Designing a minibinder against Stage V sporulation protein S

The surface that this binder covered on Stage V sporulation protein S had three adjoining parts: a glycine-rich turn leading into a helix, a stretch of largely hydrophobic strands, and the charged residues in and beside a neighboring loop. The binder was a helical miniprotein of 92 residues. All structures and binding outcomes here were computed predictions, not measured results.

Target sequence: MEVLKVSAKSNPNSVAGALAGVLREKGCAEMQAIGAGALNQAVKAVAIARGFVAPSGVDLICIPAFTDILIDGEERTAIKLIVEPR

Starting binder sequence: SLADLSESKFLNLLVLVLVLRRNGLMSRKVFKYNSKQIFKHLIKKVKNKDMKKDVKKLRKKFKDVIDRGTEKDFDRAGKGLDDIMRKYGYMQ

Predicted structure:
């Protein structure tokens, strides 16, 4: 599964385009966001991507989950968004 | 149970509920209840006195989101949360 890493500075429209591309190619996608700013951009990107794929009859769902990442050699909790067709 | 979660998990739960509320994916009532429960457990869990003070100040910013919910209120709460996470090593 391809992972899209989103930051607080990410452009939601650009992320949404990448998300739609991964969904077309792989059928599902995963987004990783650390912090409130980054997660907000990720959620916006999902909302925009729903509009991109709706004409194709695709209805996306988004499942938030915790995941562990390494920061300076230590595991920390981050949020991933699992995005897939309904 | 909720009481068994780490500080990292509680901080990320605050991230999640704030973003859900900001984007209209969680009602004001549900946000109020859940954020209060998360802060209750987080404040009890935190042993560092400076972090506890910072978390209590963050709780006040979340109250502004509950009471008013302007874009500035969301910006301040989100920044405050991310600043705490950076300061205490939960994000870069």
């Amino acid at each position: 599964m391809e992972v899209l890493k989103v930051s607080a500075k990410s452009n939601p429209n650009s992320v949404a385009g990448a998300l739609a591309g991964v969904l077309r190619e792989k059928g599902c996608a995963e987004m990783q966001a650390i912090g409130a700013g980054a997660l907000n951009q990720a959620v916006k990107a999902v909302a925009i991507a729903r509009g991109f794929v709706a004409p194709s009859g695709v209805d996306l769902i988004c499942i938030p989950a915790f995941t562990d990442i390494l920061i300076d050699g230590e595991e920390r909790t981050a949020i991933k968004l699992i995005v897939e067709p309904r | 149970s909720l009481a068994d979660l780490s500080e990292s998990k509680f901080l990320n739960l605050l991230v999640l509920v704030l973003v859900l509320r900001r984007n209209g994916l969680m009602s004001r009532k549900v946000f109020k209840y859940n954020s209060k429960q998360i802060f209750k457990h987080l404040i009890k869990k935190v042993k560092n006195k400076d972090m506890k003070k910072d978390v209590k100040k963050l709780r006040k910013k979340f109250k502004d989101v509950i009471d008013r919910g302007t874009e500035k209120d969301f910006d301040r709460a989100g920044k405050g949360l991310d600043d705490i996470m950076r300061k205490y090593g939960y994000m870069q």

The binder's first helix supplied most of the starting interface. Its Ser8, Lys9, Asn12, Leu13 and Leu16 lay on target strand residues Pro64, Phe66, Thr77 and Ile79, while its Val15, Val19 and Asn23 followed the target from Gly35 to Val43. From the fourth helix, binder Asp82 hydrogen-bonded to the backbone of target Ala36 and Gly37, and the binder's tail reached target Ile34, Gly35 and Arg76. Each trial made replacements in the running best, initially this design, and was compared with it.

Trial 1. N12I+V15I+K44D+T70K ranked lower and was not kept. Binder Asn12 had hydrogen-bonded to the backbone of target Thr77; isoleucine, with no polar side-chain atoms, lost that bond while adding contact with target Ala78. Binder Ile15 lacked valine's contact with target Ile79, and positions 44 and 70 stayed off the interface. Either loss may have mattered, but the four replacements could not be separated.

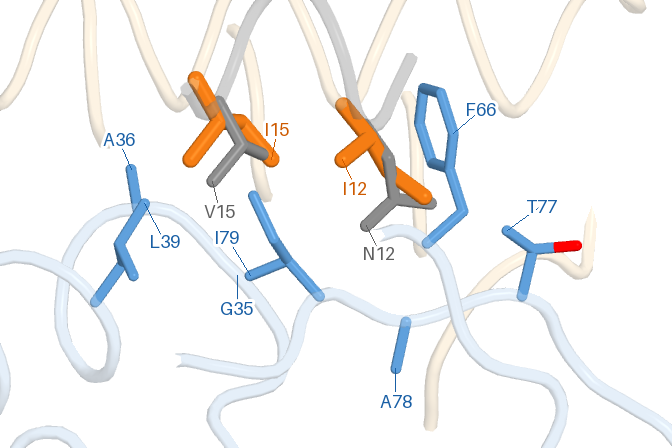
N12I+V15I, with old side chains in gray, new ones in orange, and target residues including Ala36, Phe66, Thr77 and Ile79 in blue. The close-ups each come from a single predicted structure, whose polar contacts are dashed; a bond that most other predictions lack is treated as absent in the text.

Trial 2. D82T was expected to hurt greatly. Binder Asp82 had rested against target Gly35 and Ala36 and bonded to the backbone of Ala36 and Gly37, where a target helix begins. Such helix ends expose backbone NH groups that suit a carboxylate. Threonine, shorter and uncharged, probably could not cap them, and the variant could not be placed reliably on the target.

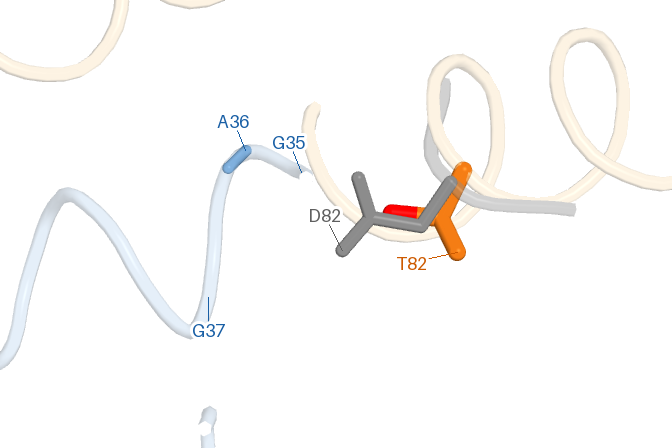
D82T beside target Gly35, Ala36 and Gly37.

Trial 3. D82M ranked far lower. Once more, no dependable binding arrangement emerged. Methionine has ample reach but no carboxylate to offer the target backbone, which suggested that threonine's problem had gone beyond length.

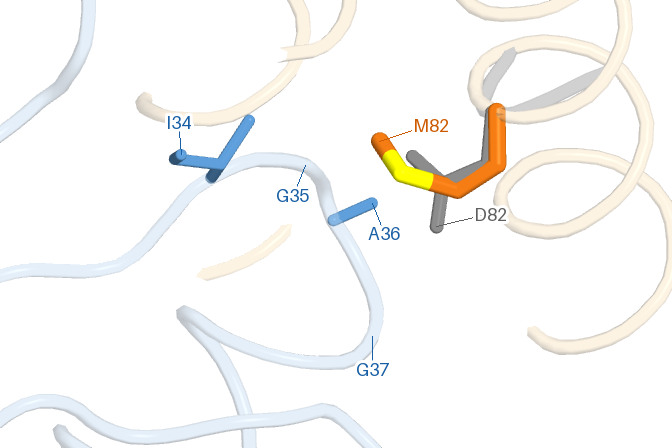
D82M laid onto the earlier design's pose, near target Ile34 through Gly37.

Trial 4. With V15L, the design ranked far lower. Binder Val15 had fitted against target Gly35, Ala36, Leu39 and Ile79, and leucine kept only the first two. Binder Val19 also lost target Ala36, and binder Asp82 lost its bond to target Gly37. When a larger side chain makes fewer contacts and disturbs its neighbors, a likely reason is that it props the surfaces apart.

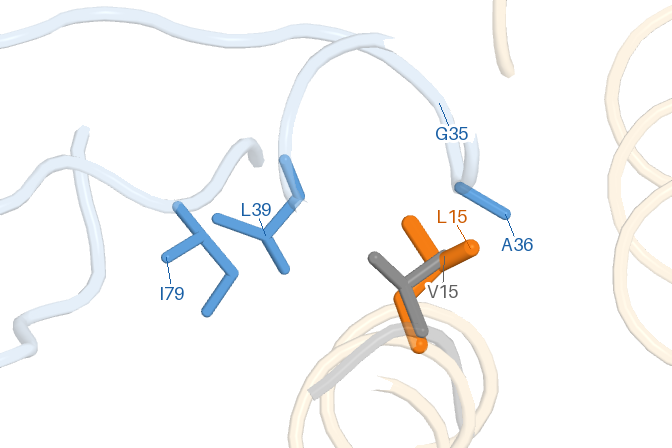
V15L with target Gly35, Ala36, Leu39 and Ile79.

Trial 5. R22Q ranked higher and became the running best. At this position in the first helix, arginine and glutamine both only grazed target Asn40. A hydrogen bond appeared elsewhere, between binder Gln92 and target Asp72. The replacement removed a positive charge at the interface edge, but the local contacts did not explain the gain.

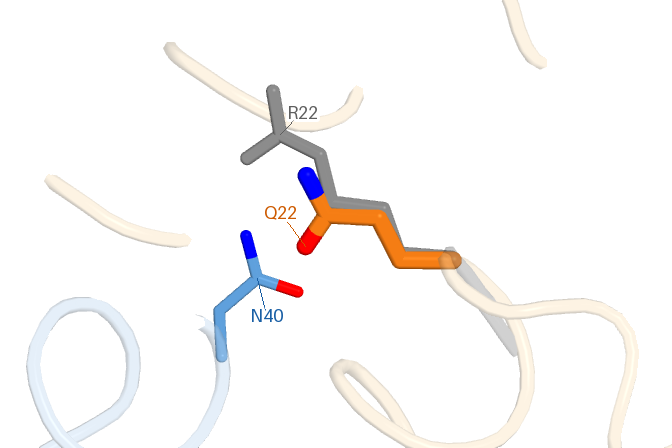
R22Q next to target Asn40.

Trial 6. N12T was expected to hurt. Binder Asn12 lay against target Phe66 and Thr77, and threonine kept both and added Ile79. Binder Lys9 even gained a salt bridge to target Asp68, but binder Val15 lost target Ile79 and the tail lost its bond to target Asp72. The branched side chain may have shifted the helix's seating, and the new contacts did not make a better design.

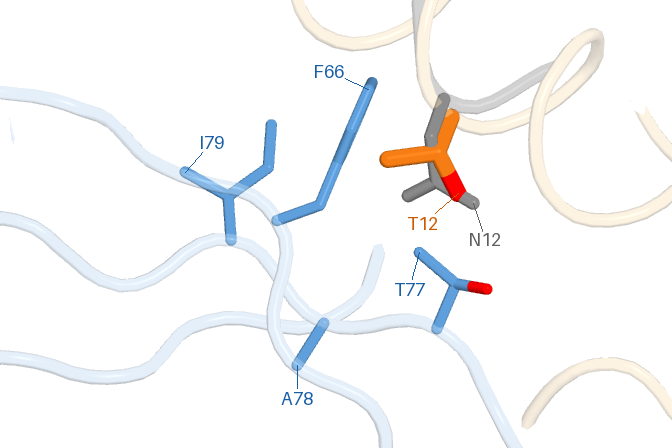
N12T against target Phe66, Thr77, Ala78 and Ile79.

Trial 7. N12D+L13A+M85S+Q92D ranked far lower. Binder Asp12 gained a bond to the backbone of target Ala78, and binder Ala13 still met target Phe66, though with less hydrophobic surface to offer. Binder Ser85 lost methionine's light touch on target Gly35. Binder Asp92 lost the bond to target Asp72, plausibly through repulsion between like charges. No single replacement could be blamed.

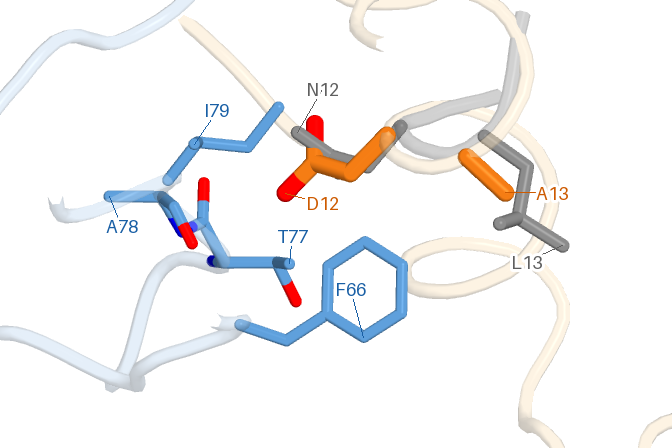
N12D+L13A with target Phe66, Thr77, Ala78 and Ile79.

Trial 8. N34I left the ranking about the same and was not carried forward. Binder position 34, in the second helix, made no lasting contact with the target as either a polar or a hydrophobic residue, which fitted the neutral result.

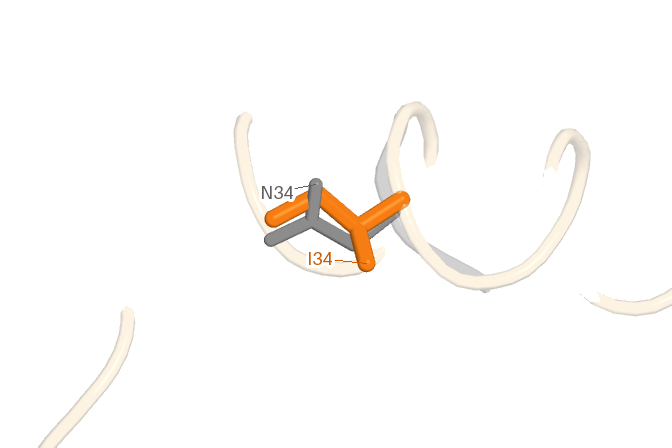
N34I in the binder, with no target residue near enough to draw.

Trial 9. Q92N made no appreciable difference, so glutamine stayed. At the binder's C-terminus, Gln92 had touched target Ile71 and bonded to target Asp72. The shorter asparagine bonded to target Arg76 instead. An amide can both donate and accept hydrogen bonds, and this exchange of partners appeared to be an even one.

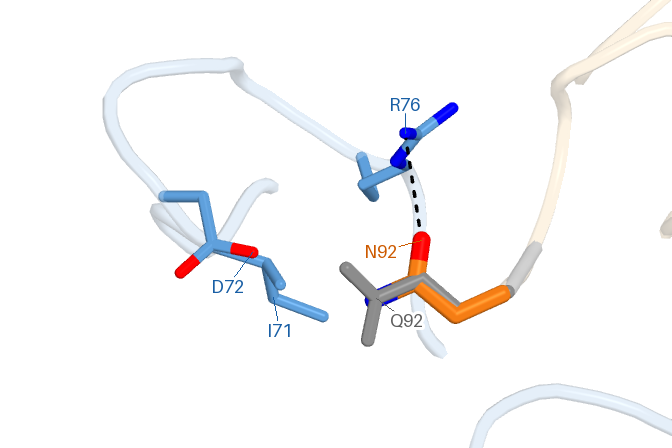
Q92N among target Ile71, Asp72 and Arg76.

Trial 10. L16Y was expected to hurt severely. Binder residue 16, in the middle of the first helix, lay against target Pro64 before and after, so the contacts alone gave no explanation. Possibly the rigid ring and polar hydroxyl of tyrosine suited this hydrophobic patch less well than leucine did.

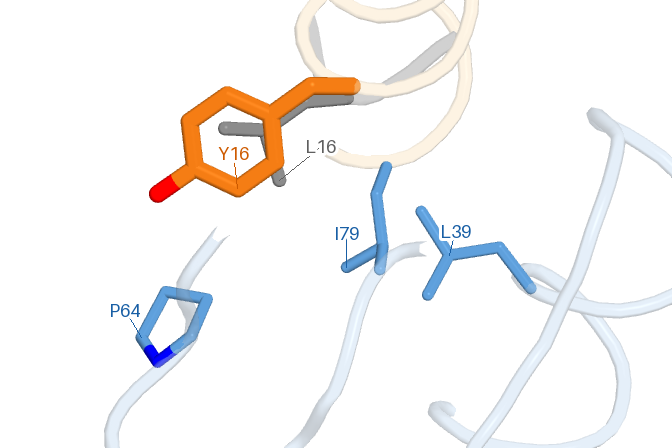
L16Y near target Leu39, Pro64 and Ile79.

Trial 11. V15L+L16M+Q22Y+G89D ranked far lower. Binder Val15 and Leu16 had covered the hydrophobic center of the site, while binder Gln22 and Gly89 had only brushed target Asn40 and Arg76. The variant's placement was too uncertain for new contacts to be read. V15L had been very damaging alone and was a reasonable suspect, although the others could have contributed.

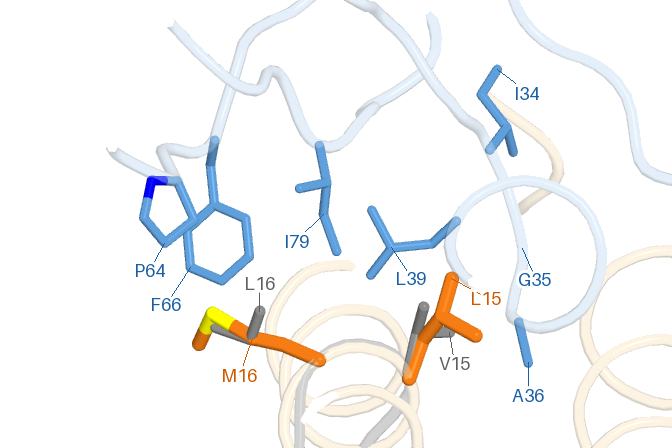
V15L+L16M laid onto the earlier design's pose, with target residues including Ala36, Leu39, Pro64 and Ile79.

Trial 12. For V15I+L16I+L18P+Q92S, the ranking was far lower. No trustworthy complex was predicted. Binder Leu18 had scarcely met target Ala36, but proline lacks a backbone NH and may have distorted the helix carrying most of the interface. The two isoleucines also reshaped the side chains facing target Leu39 and Pro64, so the cause remained open.

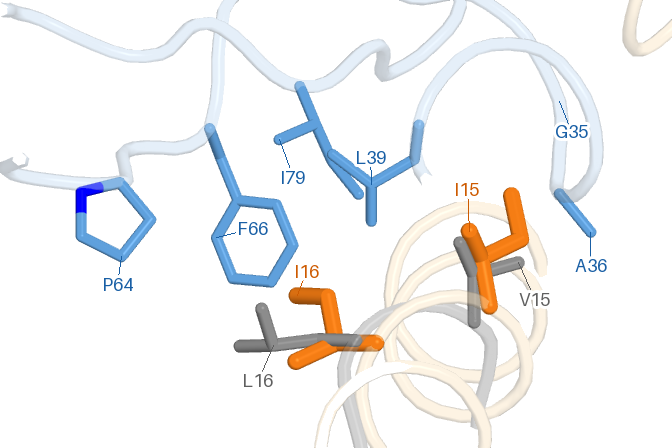
V15I+L16I with target residues including Gly35, Leu39, Pro64 and Ile79.

Trial 13. I66V ranked about level with the running best and was not adopted. It removed one methyl group in the binder's third helix, at a position where neither side chain engaged the target steadily.

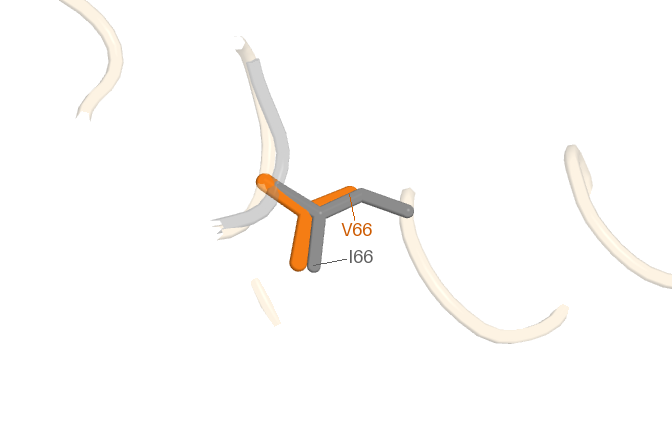
I66V in the binder, with no target residue within drawing distance.

Trial 14. D4G+Q37E+D67K+M91I was expected to hurt greatly. Only position 91, in the tail, was at the interface: binder Met91 had covered target Ile34 and Gly35, whereas isoleucine reached only Ile34. Binder Asn12 meanwhile regained its bond to target Thr77 and contact with Ile79. These modest shifts hardly explained so large a fall, and the other replacements may have affected the binder's fold or charge distribution.

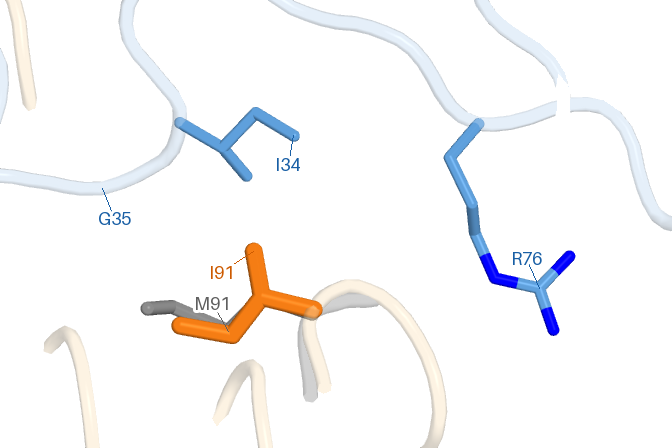
M91I beside target Ile34, Gly35 and Arg76.

Trial 15. E7I+V15A+I66V+Q92N ranked higher, and all four replacements joined R22Q in the running best. Binder Ala15 kept target Gly35 and Ala36 but gave up Leu39 and Ile79, which were taken up by binder Leu16 and Asn12, respectively. Asn12 also bonded to the backbone of target Thr77 while leaving Phe66, and binder Asn92 bonded to target Arg76. A smaller residue at 15 may have let the helix settle more comfortably. I66V and Q92N had each been neutral alone, but neither V15A nor E7I, which made no steady target contact, was tested singly, so the credit belonged to the set.

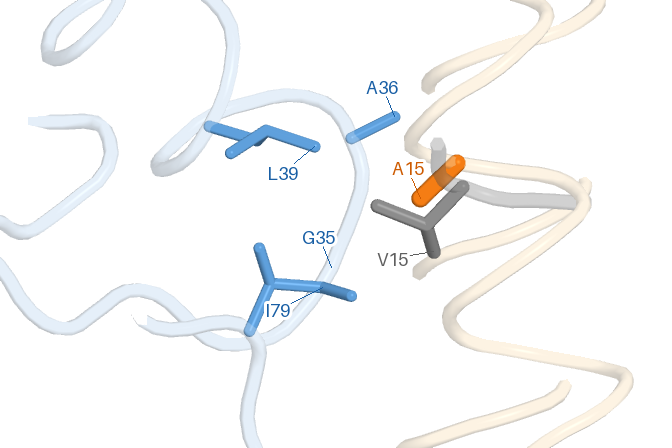
V15A with target Gly35, Ala36, Leu39 and Ile79.

Trial 16. D82Y ranked far lower. Binder Asp82 had still been bonded to the backbone of target Ala36 and Gly37, and with tyrosine the binder found no reliable position. Small polar, flexible hydrophobic and aromatic replacements had now fared alike, pointing to a need for aspartate's compact, charged cap.

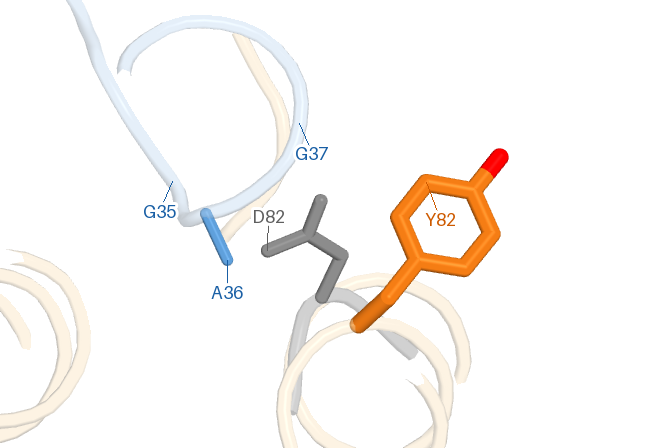
D82Y at target Gly35, Ala36 and Gly37.

Trial 17. L5M was expected neither to help nor to hurt, and leucine stayed. In the binder's N-terminal loop, Leu5 had only skimmed target Phe66, whereas methionine lay against it. Sulfur and aromatic rings often pair well, but this peripheral contact apparently added little.

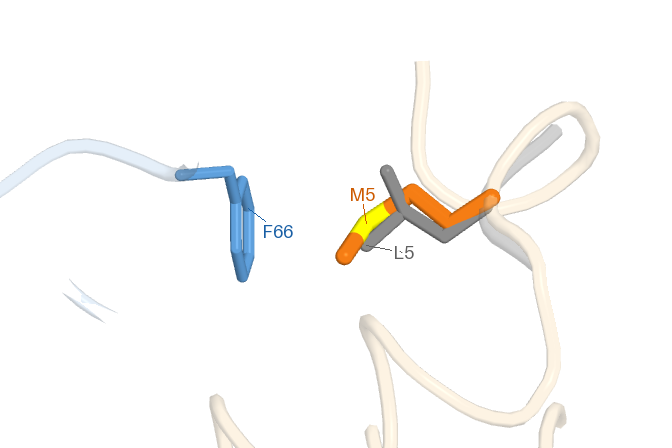
L5M next to target Phe66.

Trial 18. With L81V, the ranking was essentially unchanged and the running best stood. Both side chains made only glancing contact with target Ala36. Elsewhere, binder Leu5 gained target Phe66 and binder Met85 lost target Gly35. Although next to Asp82 in the binder's fourth helix, this position tolerated a smaller residue.

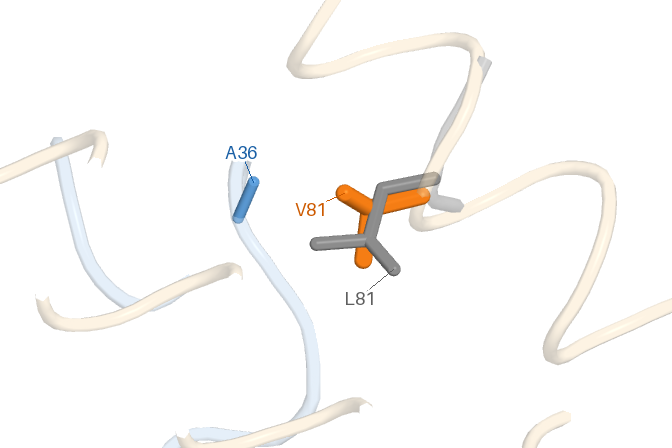
L81V near target Ala36.

Trial 19. Y90S ranked lower. In the binder's tail, Tyr90 had lightly touched target Ile34 and Arg76, while serine just reached target Glu74. Neighboring binder Met91 lost its contact with target Ile34, so the aromatic ring may have helped hold the tail in place.

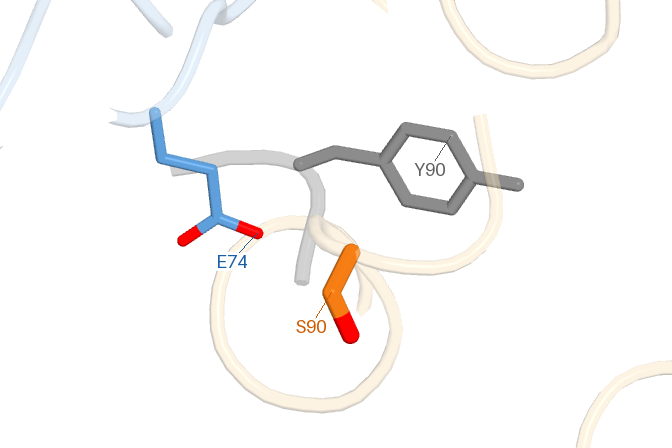
Y90S near target Glu74, with the old binder laid onto the new pose.

The overall best was the design from trial 15, carrying E7I+V15A+R22Q+I66V+Q92N. It ranked far higher than the start, and its interface was predicted with confidence.

Final binder sequence: SLADLSISKFLNLLALVLVLRQNGLMSRKVFKYNSKQIFKHLIKKVKNKDMKKDVKKLRKKFKDVVDRGTEKDFDRAGKGLDDIMRKYGYMN

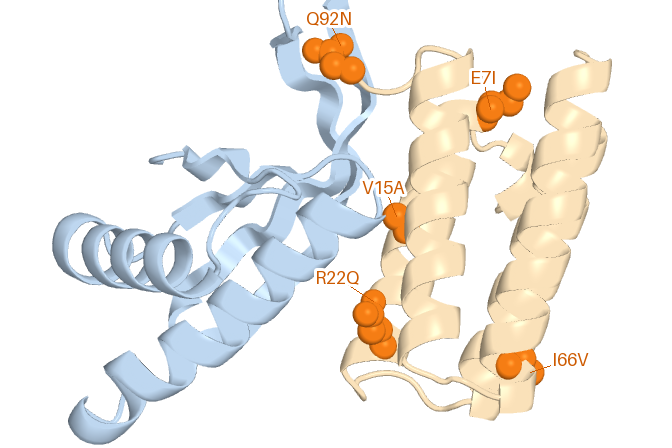
The whole final complex, with the target in pale blue, the binder in pale orange and side chains that differ from the start as orange spheres.

For this target, the predictions most clearly favored aspartate at binder position 82, capping the helix that begins at target Ala36 and Gly37. They also favored a closely fitted first helix, with a small residue at 15 against target Gly35 and Ala36 (alanine in the best design), leucine at 16 over target Leu39 and Pro64, and asparagine at 12 beside the backbone of target Thr77. Glutamine was preferred to arginine at 22. Binder Ser8, Lys9, Leu13, Val19 and Asn23 completed that face, although none was varied alone. In the binder's tail, tyrosine was preferred to serine at 90, Met91 covered target Ile34, and either amide served at 92.

The predictions argued against threonine, methionine or tyrosine at 82, leucine at 15, tyrosine at 16 and threonine at 12. Proline within the first helix was also suspect, though tried only in combination. Overall, they favored a close fit and a well-matched backbone cap over extra bulk or simply more contacts.